# Side-chain replacements in a minibinder against a RidA family protein

The target was a RidA family protein from Chloroflexota.

Target sequence: MAGHTQVVKRNVSLEKELHVDVILSPAAPVPTSAYSQALRIGDLVVTSGYLGTHPDGSGVVPGGLEAEARQALTNIKHVLEAAGCSMADVIRINVSLTDVNRFANMDRICREFFRAPFPTRNTIGVKELWGGAQVGFDVWAIKRQSSTAEQ

Starting binder sequence: SKKTFKELAKIFAEIAKEALKEKLLTDKEYKMAMKALREVYNNEDYDEKTRKNLLRMIVRDVIKFIRKNSKGVDKKIVDRIIKKAKKLIKEAQ

In silico complex, binder last:
């Protein structure tokens, strides 16, 4: 019996055109440096870090950590919408806090934007955030096809 | 599309100015939209397709601003301006 094993190797050929779409919403802070608000590659959307800055770029909103968190997540929401996604499409959120003891305050605001099943989350303490911000977020989302929110 | 990005950007600027005049954009919203347009217009690294895609995203957000601000504005004026903006989106494809 001749020993032969037929192995079918898939060519990953395919330069399927994984075009990188740059995302830009004027309803979120417009980048003036070497970064994008988000990139979309196929169904994957990855955002920059967002702070609780006014959408016009005039600095961190007043009202403390919870106001900053709400504004930052609102900025992300606008960027995701420009990418054809919603907050419901978020699979991963990274959280940076200048004071990790404020975890509960940040989490309360996240509950305003996310519903079960919740995204995966990483929360870290950092030395500082730009502009004196107390909290920052970035997200990964997978665009879903049948959402009526895409109207 | 038959129009270049630069031609489409000029049309957008006219629509945004009209919307500002009619109070369908606030001063801040107008400045935010024009800032976004300038960043796209001045980026030497974007190709024409990318610039048009970004313009469509800007126009969609401007339509959202217009609808948010449309209460108390003559519906015929609102509809005319939104129609111009939607036509621009189609031309930027």
């Amino acid at each position: 019996m001749a020993g032969h094993t037929q192995v079918v190797k898939r060519n990953v050929s395919l330069e399927k055109e994984l075009h990188v779409d740059v995302i830009l919403s004027p309803a979120a802070p417009v980048p003036t440096s070497a970064y994008s608000q988000a990139l979309r590659i196929g169904d994957l959307v990855v955002t920059s870090g967002y702070l609780g800055t006014h959408p016009d770029g005039s600095g961190v909103v007043p009202g403390g950590l919870e106001a900053e968190a709400r504004q930052a997540l609102t900025n992300i929401k606008h960027v995701l919408e420009a990418a054809g996604c919603s907050m419901a499409d978020v699979i991963r959120i990274n959280v940076s806090l200048t004071d990790v003891n404020r975890f509960a305050n940040m989490d309360r605001i996240c509950r305003e934007f996310f519903r079960a099943p919740f995204p995966t989350r990483n929360t870290i303490g950092v030395k500082e955030l730009w502009g004196g911000a107390q909290v920052g977020f970035d997200v990964w989302a997978i665009k879903r096809q049948s959402s009526t929110a895409e109207q | 599309s038959k129009k270049t990005f630069k031609e489409l950007a000029k049309i957008f600027a006219e629509i945004a100015k009209e919307a500002l005049k009619e109070k369908l954009l606030t001063d801040k919203e107008y400045k935010m939209a024009m800032k976004a347009l300038r960043e796209v217009y001045n980026n030497e690294d974007y190709d024409e397709k990318t610039r048009k895609n970004l313009l469509r995203m800007i126009v969609r957000d401007v339509i959202k601003f217009i609808r948010k601000n449309s209460k108390g504005v003559d519906k015929k004026i609102v509809d005319r301006i939104i129609k111009k903006a939607k036509k621009l989106i189609k031309e930027a494809q």

All structures and outcomes described here were computed rather than measured.

## M32L

Predicted binding by the M32L variant trailed that of the starting sequence, which remained the working design. In binder helix 2, Met32 had rested against target Ala27, Pro55 and Asp56. The shorter, branched leucine exchanged Ala27 for target Pro26, and binder Lys28 lost its salt bridge to target Asp56, which may have contributed to the decline.

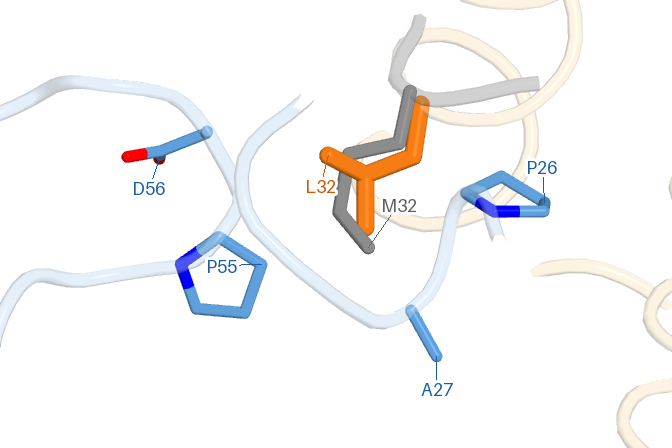
M32L beside target Pro26, Ala27, Pro55 and Asp56, with the old side chain gray, the new one orange and target residues blue. Dashes in these pictures mark polar contacts in a single prediction; the text goes by what most predictions agree on, which may be fewer bonds.

## D61Y

Once D61Y was introduced, the modelled interaction weakened sharply. Asp61, in binder helix 3, had hydrogen-bonded to target Ser25 and lain against Pro26. The tyrosine variant could not be placed reliably on the target, so no new contacts were available to explain the result.

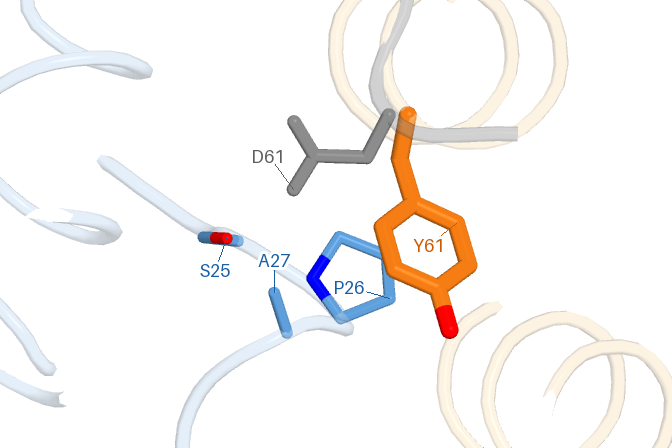
D61Y with target Ser25, Pro26 and Ala27.

## K35I+M57Q

Adding K35I+M57Q was expected to make binding much weaker. In binder helix 2, Ile35 touched target Val30, as lysine had. In helix 3, Gln57 kept methionine's contact with target Ile23 and added hydrogen bonds to the backbone of Val22 and Leu24. Binder Ala36 exchanged target Pro26 for Val30, while binder Glu39 lost Val30 and binder Phe65 gained Pro26. These rearrangements did not readily explain so large a decline.

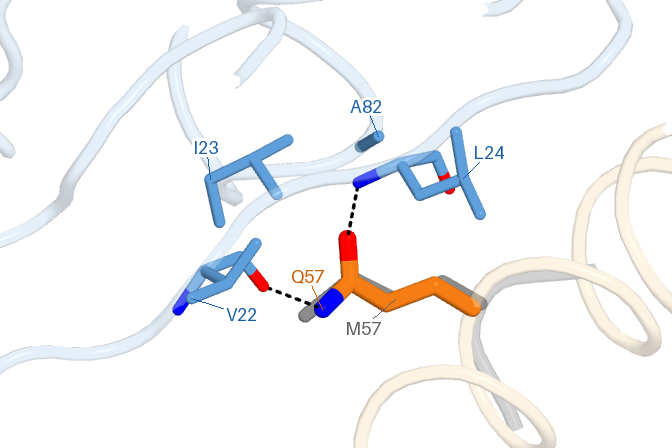
M57Q with target Val22, Ile23, Leu24 and Ala82.

## M32L+R38K+E39Y+M57Q

The M32L+R38K+E39Y+M57Q form was predicted to perform better than the working design and took its place. In binder helix 2, Glu39 had contacted target Val30 and Thr32, whereas Tyr39 lay against Leu24, Val30 and Pro31, a nonpolar patch suited to an aromatic ring. Neither arginine nor lysine at binder position 38 engaged the target steadily.

Binder Leu32 and Gln57 repeated their earlier contacts. Target Asp56 lost its salt bridge with binder Lys28 but gained a backbone hydrogen bond from binder Lys35. The tyrosine was a plausible contributor, although the gain could not be assigned to any single replacement.

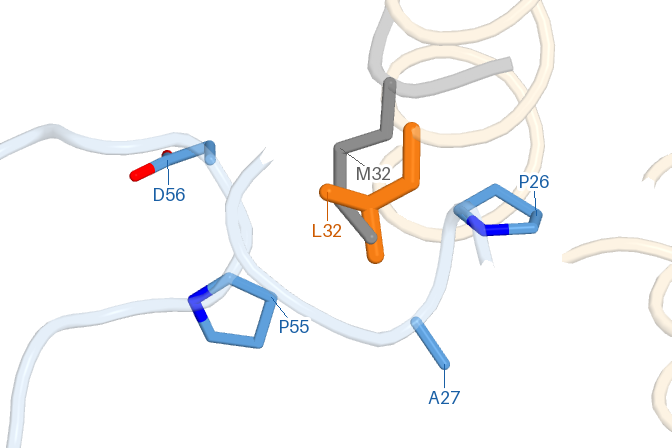
M32L with target Pro26, Ala27, Pro55 and Asp56.

## Y39F+F65M

Computed binding by the Y39F+F65M variant fell below that of the working design. Lacking the hydroxyl, binder Phe39 retained target Leu24 and Pro31 but not Val30. In binder helix 3, Phe65 had only grazed target Ala27, and Met65 likewise only grazed Pro26. Reduced coverage of the nonpolar patch may have mattered, but the two effects were not separated.

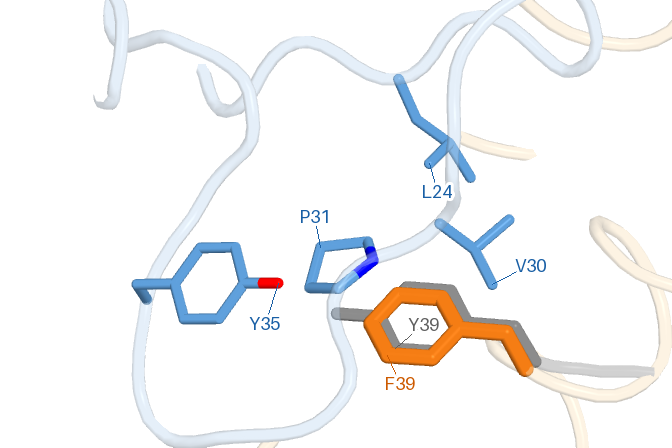
Y39F with target Leu24, Val30, Pro31 and Tyr35.

## L32P

With L32P in place, the predicted interaction weakened. Proline preserved leucine's contacts with target Pro26, Pro55 and Asp56, but binder Lys35 lost its hydrogen bond to the Asp56 backbone, and binder Ala36 parted from Pro26. Because proline lacks the amide hydrogen used in helical bonding, it may have distorted helix 2.

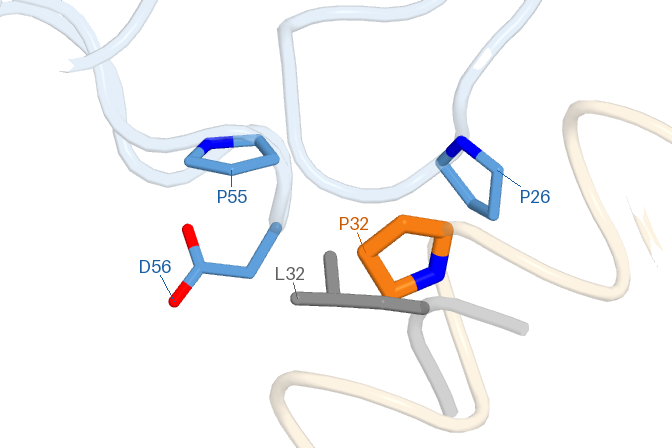
L32P with target Pro26, Pro55 and Asp56.

## K35M+A36R+Y39M+I58V

Adding K35M+A36R+Y39M+I58V was predicted to weaken binding greatly. The original binder residues had together covered target Leu24, Pro26, Val30, Pro31 and Asp56, with Ala36 in helix 2 and Ile58 in helix 3 both meeting Pro26. No dependable bound arrangement emerged for the variant. A long, charged arginine may have fitted poorly in alanine's space, though any of the replacements could have contributed.

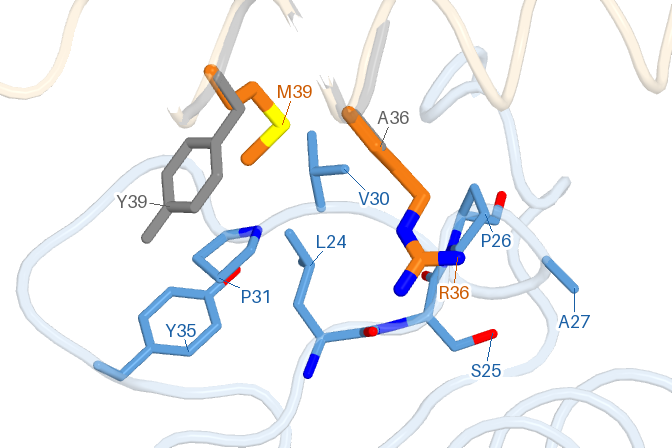
Y39M and A36R laid onto the earlier design's pose, near target Leu24, Pro26, Val30 and Pro31.

## D61Y on the Tyr39-containing design

This time, the D61Y form performed better in the predictions than the working design, and the replacement was carried forward. Binder Tyr61 gave up aspartate's hydrogen bond to target Ser25 and lay against Pro26 and Ala27, while binder Lys35 lost its bond to the target Asp56 backbone.

Aromatic rings pair well with proline, which may have outweighed those losses. Since the same replacement had been strongly unfavorable in the starting sequence, its benefit apparently depended on one or more of the changes adopted in between.

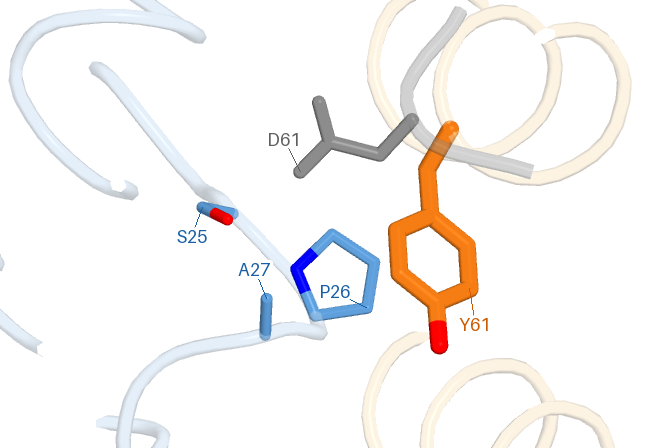
D61Y beside target Ser25, Pro26 and Ala27.

## L32M+Y39R

Predicted binding by the L32M+Y39R variant lagged far behind that of the working design. Binder Leu32 had contacted target Pro26, Pro55 and Asp56, and binder Tyr39 had covered Leu24, Val30 and Pro31. The variant's placement was uncertain. Arginine's charge probably suited the nonpolar patch poorly, but the return to methionine could also have played a part.

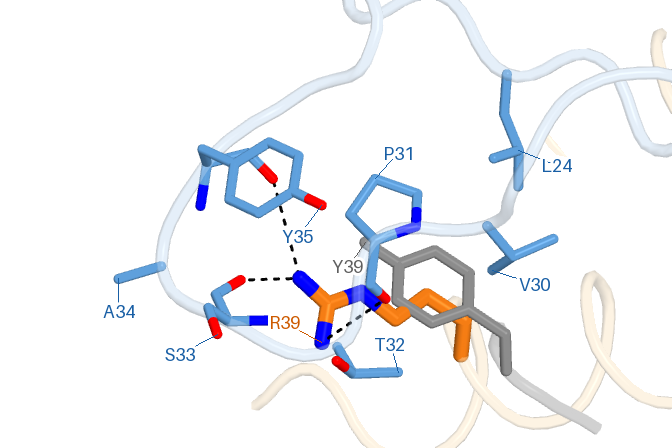
Y39R with nearby target residues, including Leu24, Val30, Pro31 and Tyr35.

## F12L+K35I

Once F12L+K35I was introduced, the modelled interaction strengthened, and both replacements joined the working design. Position 12, in binder helix 1, had no persistent target contact before or after. Binder Ile35 touched target Val30 and Asp56, as lysine had, and binder Lys31 gained a salt bridge to Asp56.

Isoleucine may have complemented the valine while leaving the aspartate to another lysine. However, an indirect effect of F12L was not excluded, and K35I had fared badly alongside M57Q in the starting sequence.

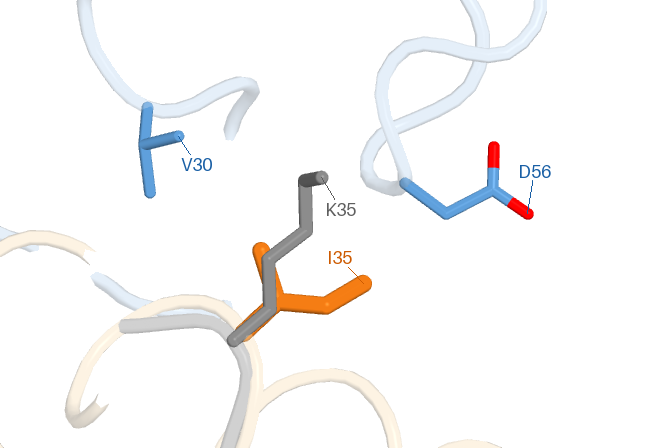
K35I with target Val30 and Asp56.

## Y39M+Y61W

Adding Y39M+Y61W was expected to make binding far weaker. Binder Met39 kept target Leu24 and Val30 but lost Pro31. Binder Trp61 left target Ala27, lay along Leu24, Ser25 and Pro26, and hydrogen-bonded to the Leu24 backbone.

The binder also shifted: its Phe65 reached target Pro26, its Leu32 separated from target Pro55 and Asp56, and its Lys31 salt bridge disappeared. The local gains apparently did not compensate for the contacts lost along helix 2.

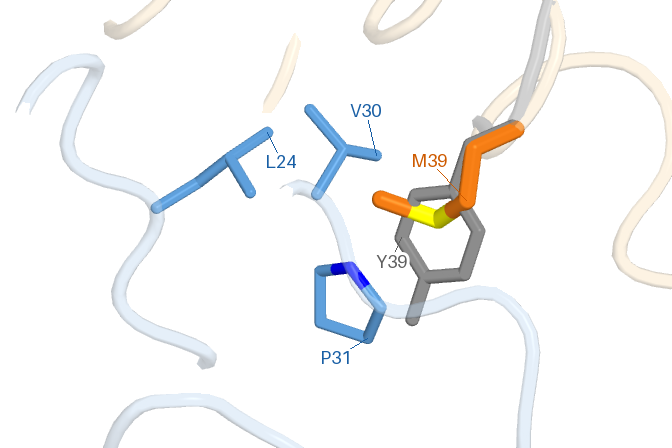
Y39M with target Leu24, Val30 and Pro31, the old binder laid onto the new pose.

## I58F

Against the target, the I58F form was predicted to perform worse than the working design. Binder Phe58 contacted target Leu24 and Pro26, just as isoleucine had, but binder Leu32 no longer reached Pro26. The larger ring may have crowded the side chains gathered around that proline.

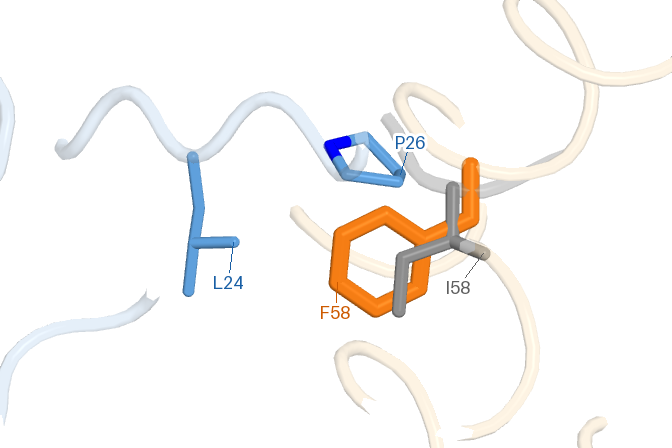
I58F with target Leu24 and Pro26.

## K64H

Computed binding by the K64H variant resembled that of the working design, which was left unchanged. Lys64, in binder helix 3, had formed a salt bridge with Glu81 on a target helix, whereas histidine made no lasting contact. The bridge therefore seemed to contribute little, as is common for ion pairs that compete with water.

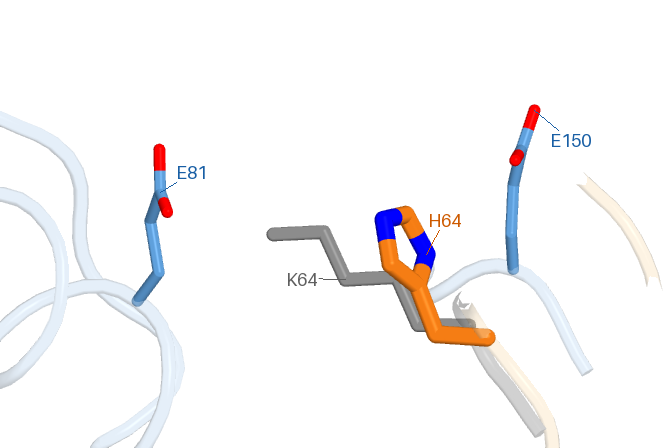
K64H with target Glu81 and Glu150.

## A33L+L54Q

After A33L+L54Q was introduced, the predicted interaction weakened. In binder helix 2, Leu33 settled against target Pro26, which alanine had only brushed, while binder Leu32 lost that contact. In helix 3, Gln54 kept leucine's contact with target Leu24 but lost Val22. Binder Tyr46 and Thr50 met Val22 instead, and Tyr46 hydrogen-bonded to target Ser36. Competition for the proline, or a polar amide facing nonpolar side chains, could have caused the decline.

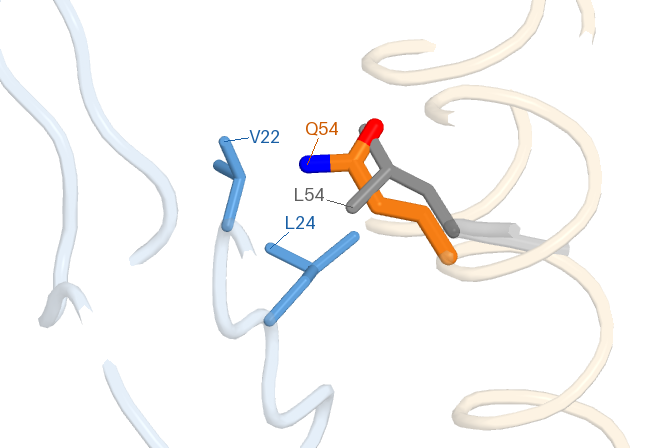
L54Q with target Val22 and Leu24.

## L32M+I35L+A36V+L54D

Adding L32M+I35L+A36V+L54D was predicted to weaken binding severely. Binder Leu32, Ile35 and Ala36 had together covered target Pro26, Val30, Pro55 and Asp56, and binder Leu54 had met Val22 and Leu24. A carboxylate beside those last two hydrophobic residues would probably be costly, but without a reliable model of the complex the cause remained unresolved.

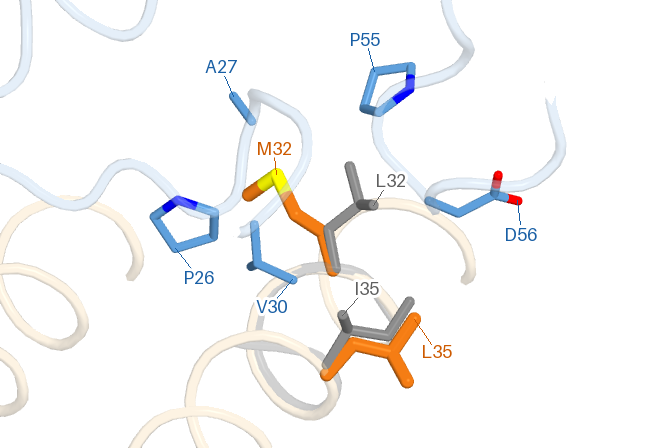
L32M and I35L laid onto the earlier design's pose, near target Pro26, Val30, Pro55 and Asp56.

## L32W+A36I+Y39F+L54T

The L32W+A36I+Y39F+L54T form performed far worse in the predictions than the working design. It enlarged binder residues 32 and 36, which had adjoined target Pro26, removed the hydroxyl of binder Tyr39, and put a small polar residue where leucine had met target Val22 and Leu24. Crowding and lost hydrophobic contact were both plausible, although the new contacts could not be established.

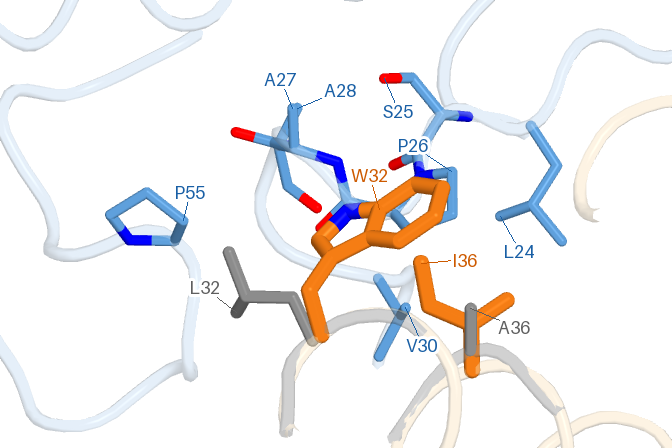
L32W and A36I laid onto the earlier design's pose, near target Leu24, Pro26, Ala27, Val30 and Pro55.

## L32W+A33N+L54M+Q57N

Modelled binding by the L32W+A33N+L54M+Q57N variant fell far short of that of the working design. Binder Trp32 kept target Pro55 and Asp56, but both it and binder Ile58 lost Pro26, against which binder Asn33 now rested. Binder Met54 preserved leucine's contacts.

Binder Asn57, one methylene shorter than glutamine, only skimmed the target and lost the backbone hydrogen bonds to Val22 and Leu24, a likely but unisolated cost. Binder Tyr46 and Thr50 reached target Val22, and binder Tyr61 hydrogen-bonded to target Ser25, without offsetting the decline.

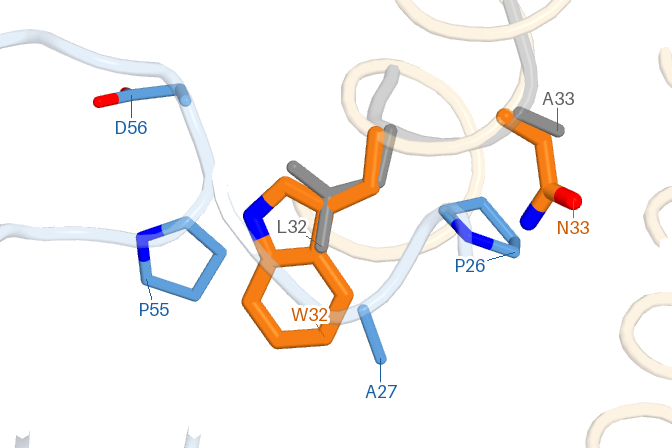
L32W and A33N with target Pro26, Ala27, Pro55 and Asp56.

## F12L+M32L+K35I+R38K+E39Y+M57Q+D61Y

The best design overall carried these accumulated replacements. Its predicted binding was far better than that of the starting sequence, and its interface was modelled with confidence.

Final binder sequence: SKKTFKELAKILAEIAKEALKEKLLTDKEYKLAMIALKYVYNNEDYDEKTRKNLLRQIVRYVIKFIRKNSKGVDKKIVDRIIKKAKKLIKEAQ

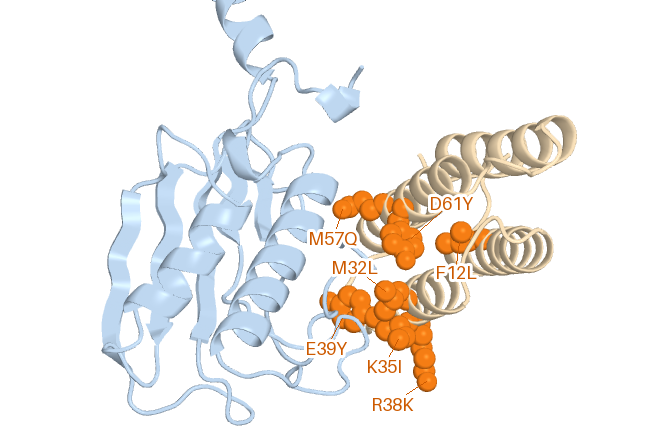
The final complex, with the target pale blue, the binder pale orange and side chains that differ from the start as orange spheres.

The predictions favored a largely nonpolar face on binder helices 2 and 3, fitted against the target's loops. Binder Leu32, Ala36, Ile58 and Tyr61 surrounded target Pro26. Binder Tyr39 spanned target Leu24, Val30 and Pro31, while aliphatic binder residues Ile35 and Leu54 met target Val30 and Val22, respectively. Among the binder's polar residues, Gln57 had the reach to hydrogen-bond to the target backbone, and Lys31 paired with target Asp56, whereas the Lys64 salt bridge appeared dispensable.

The predictions disfavored proline at binder position 32 and phenylalanine at 58. Judged only from combined replacements, they also disfavored larger residues at 33 and 36, tryptophan at 32 or 61, polar residues at 54, a shorter amide at 57 and loss of tyrosine at 39. Leu32 and Tyr61 were each unfavorable when added alone to the starting sequence, so the predictions favored these side chains as a set that fitted the target together.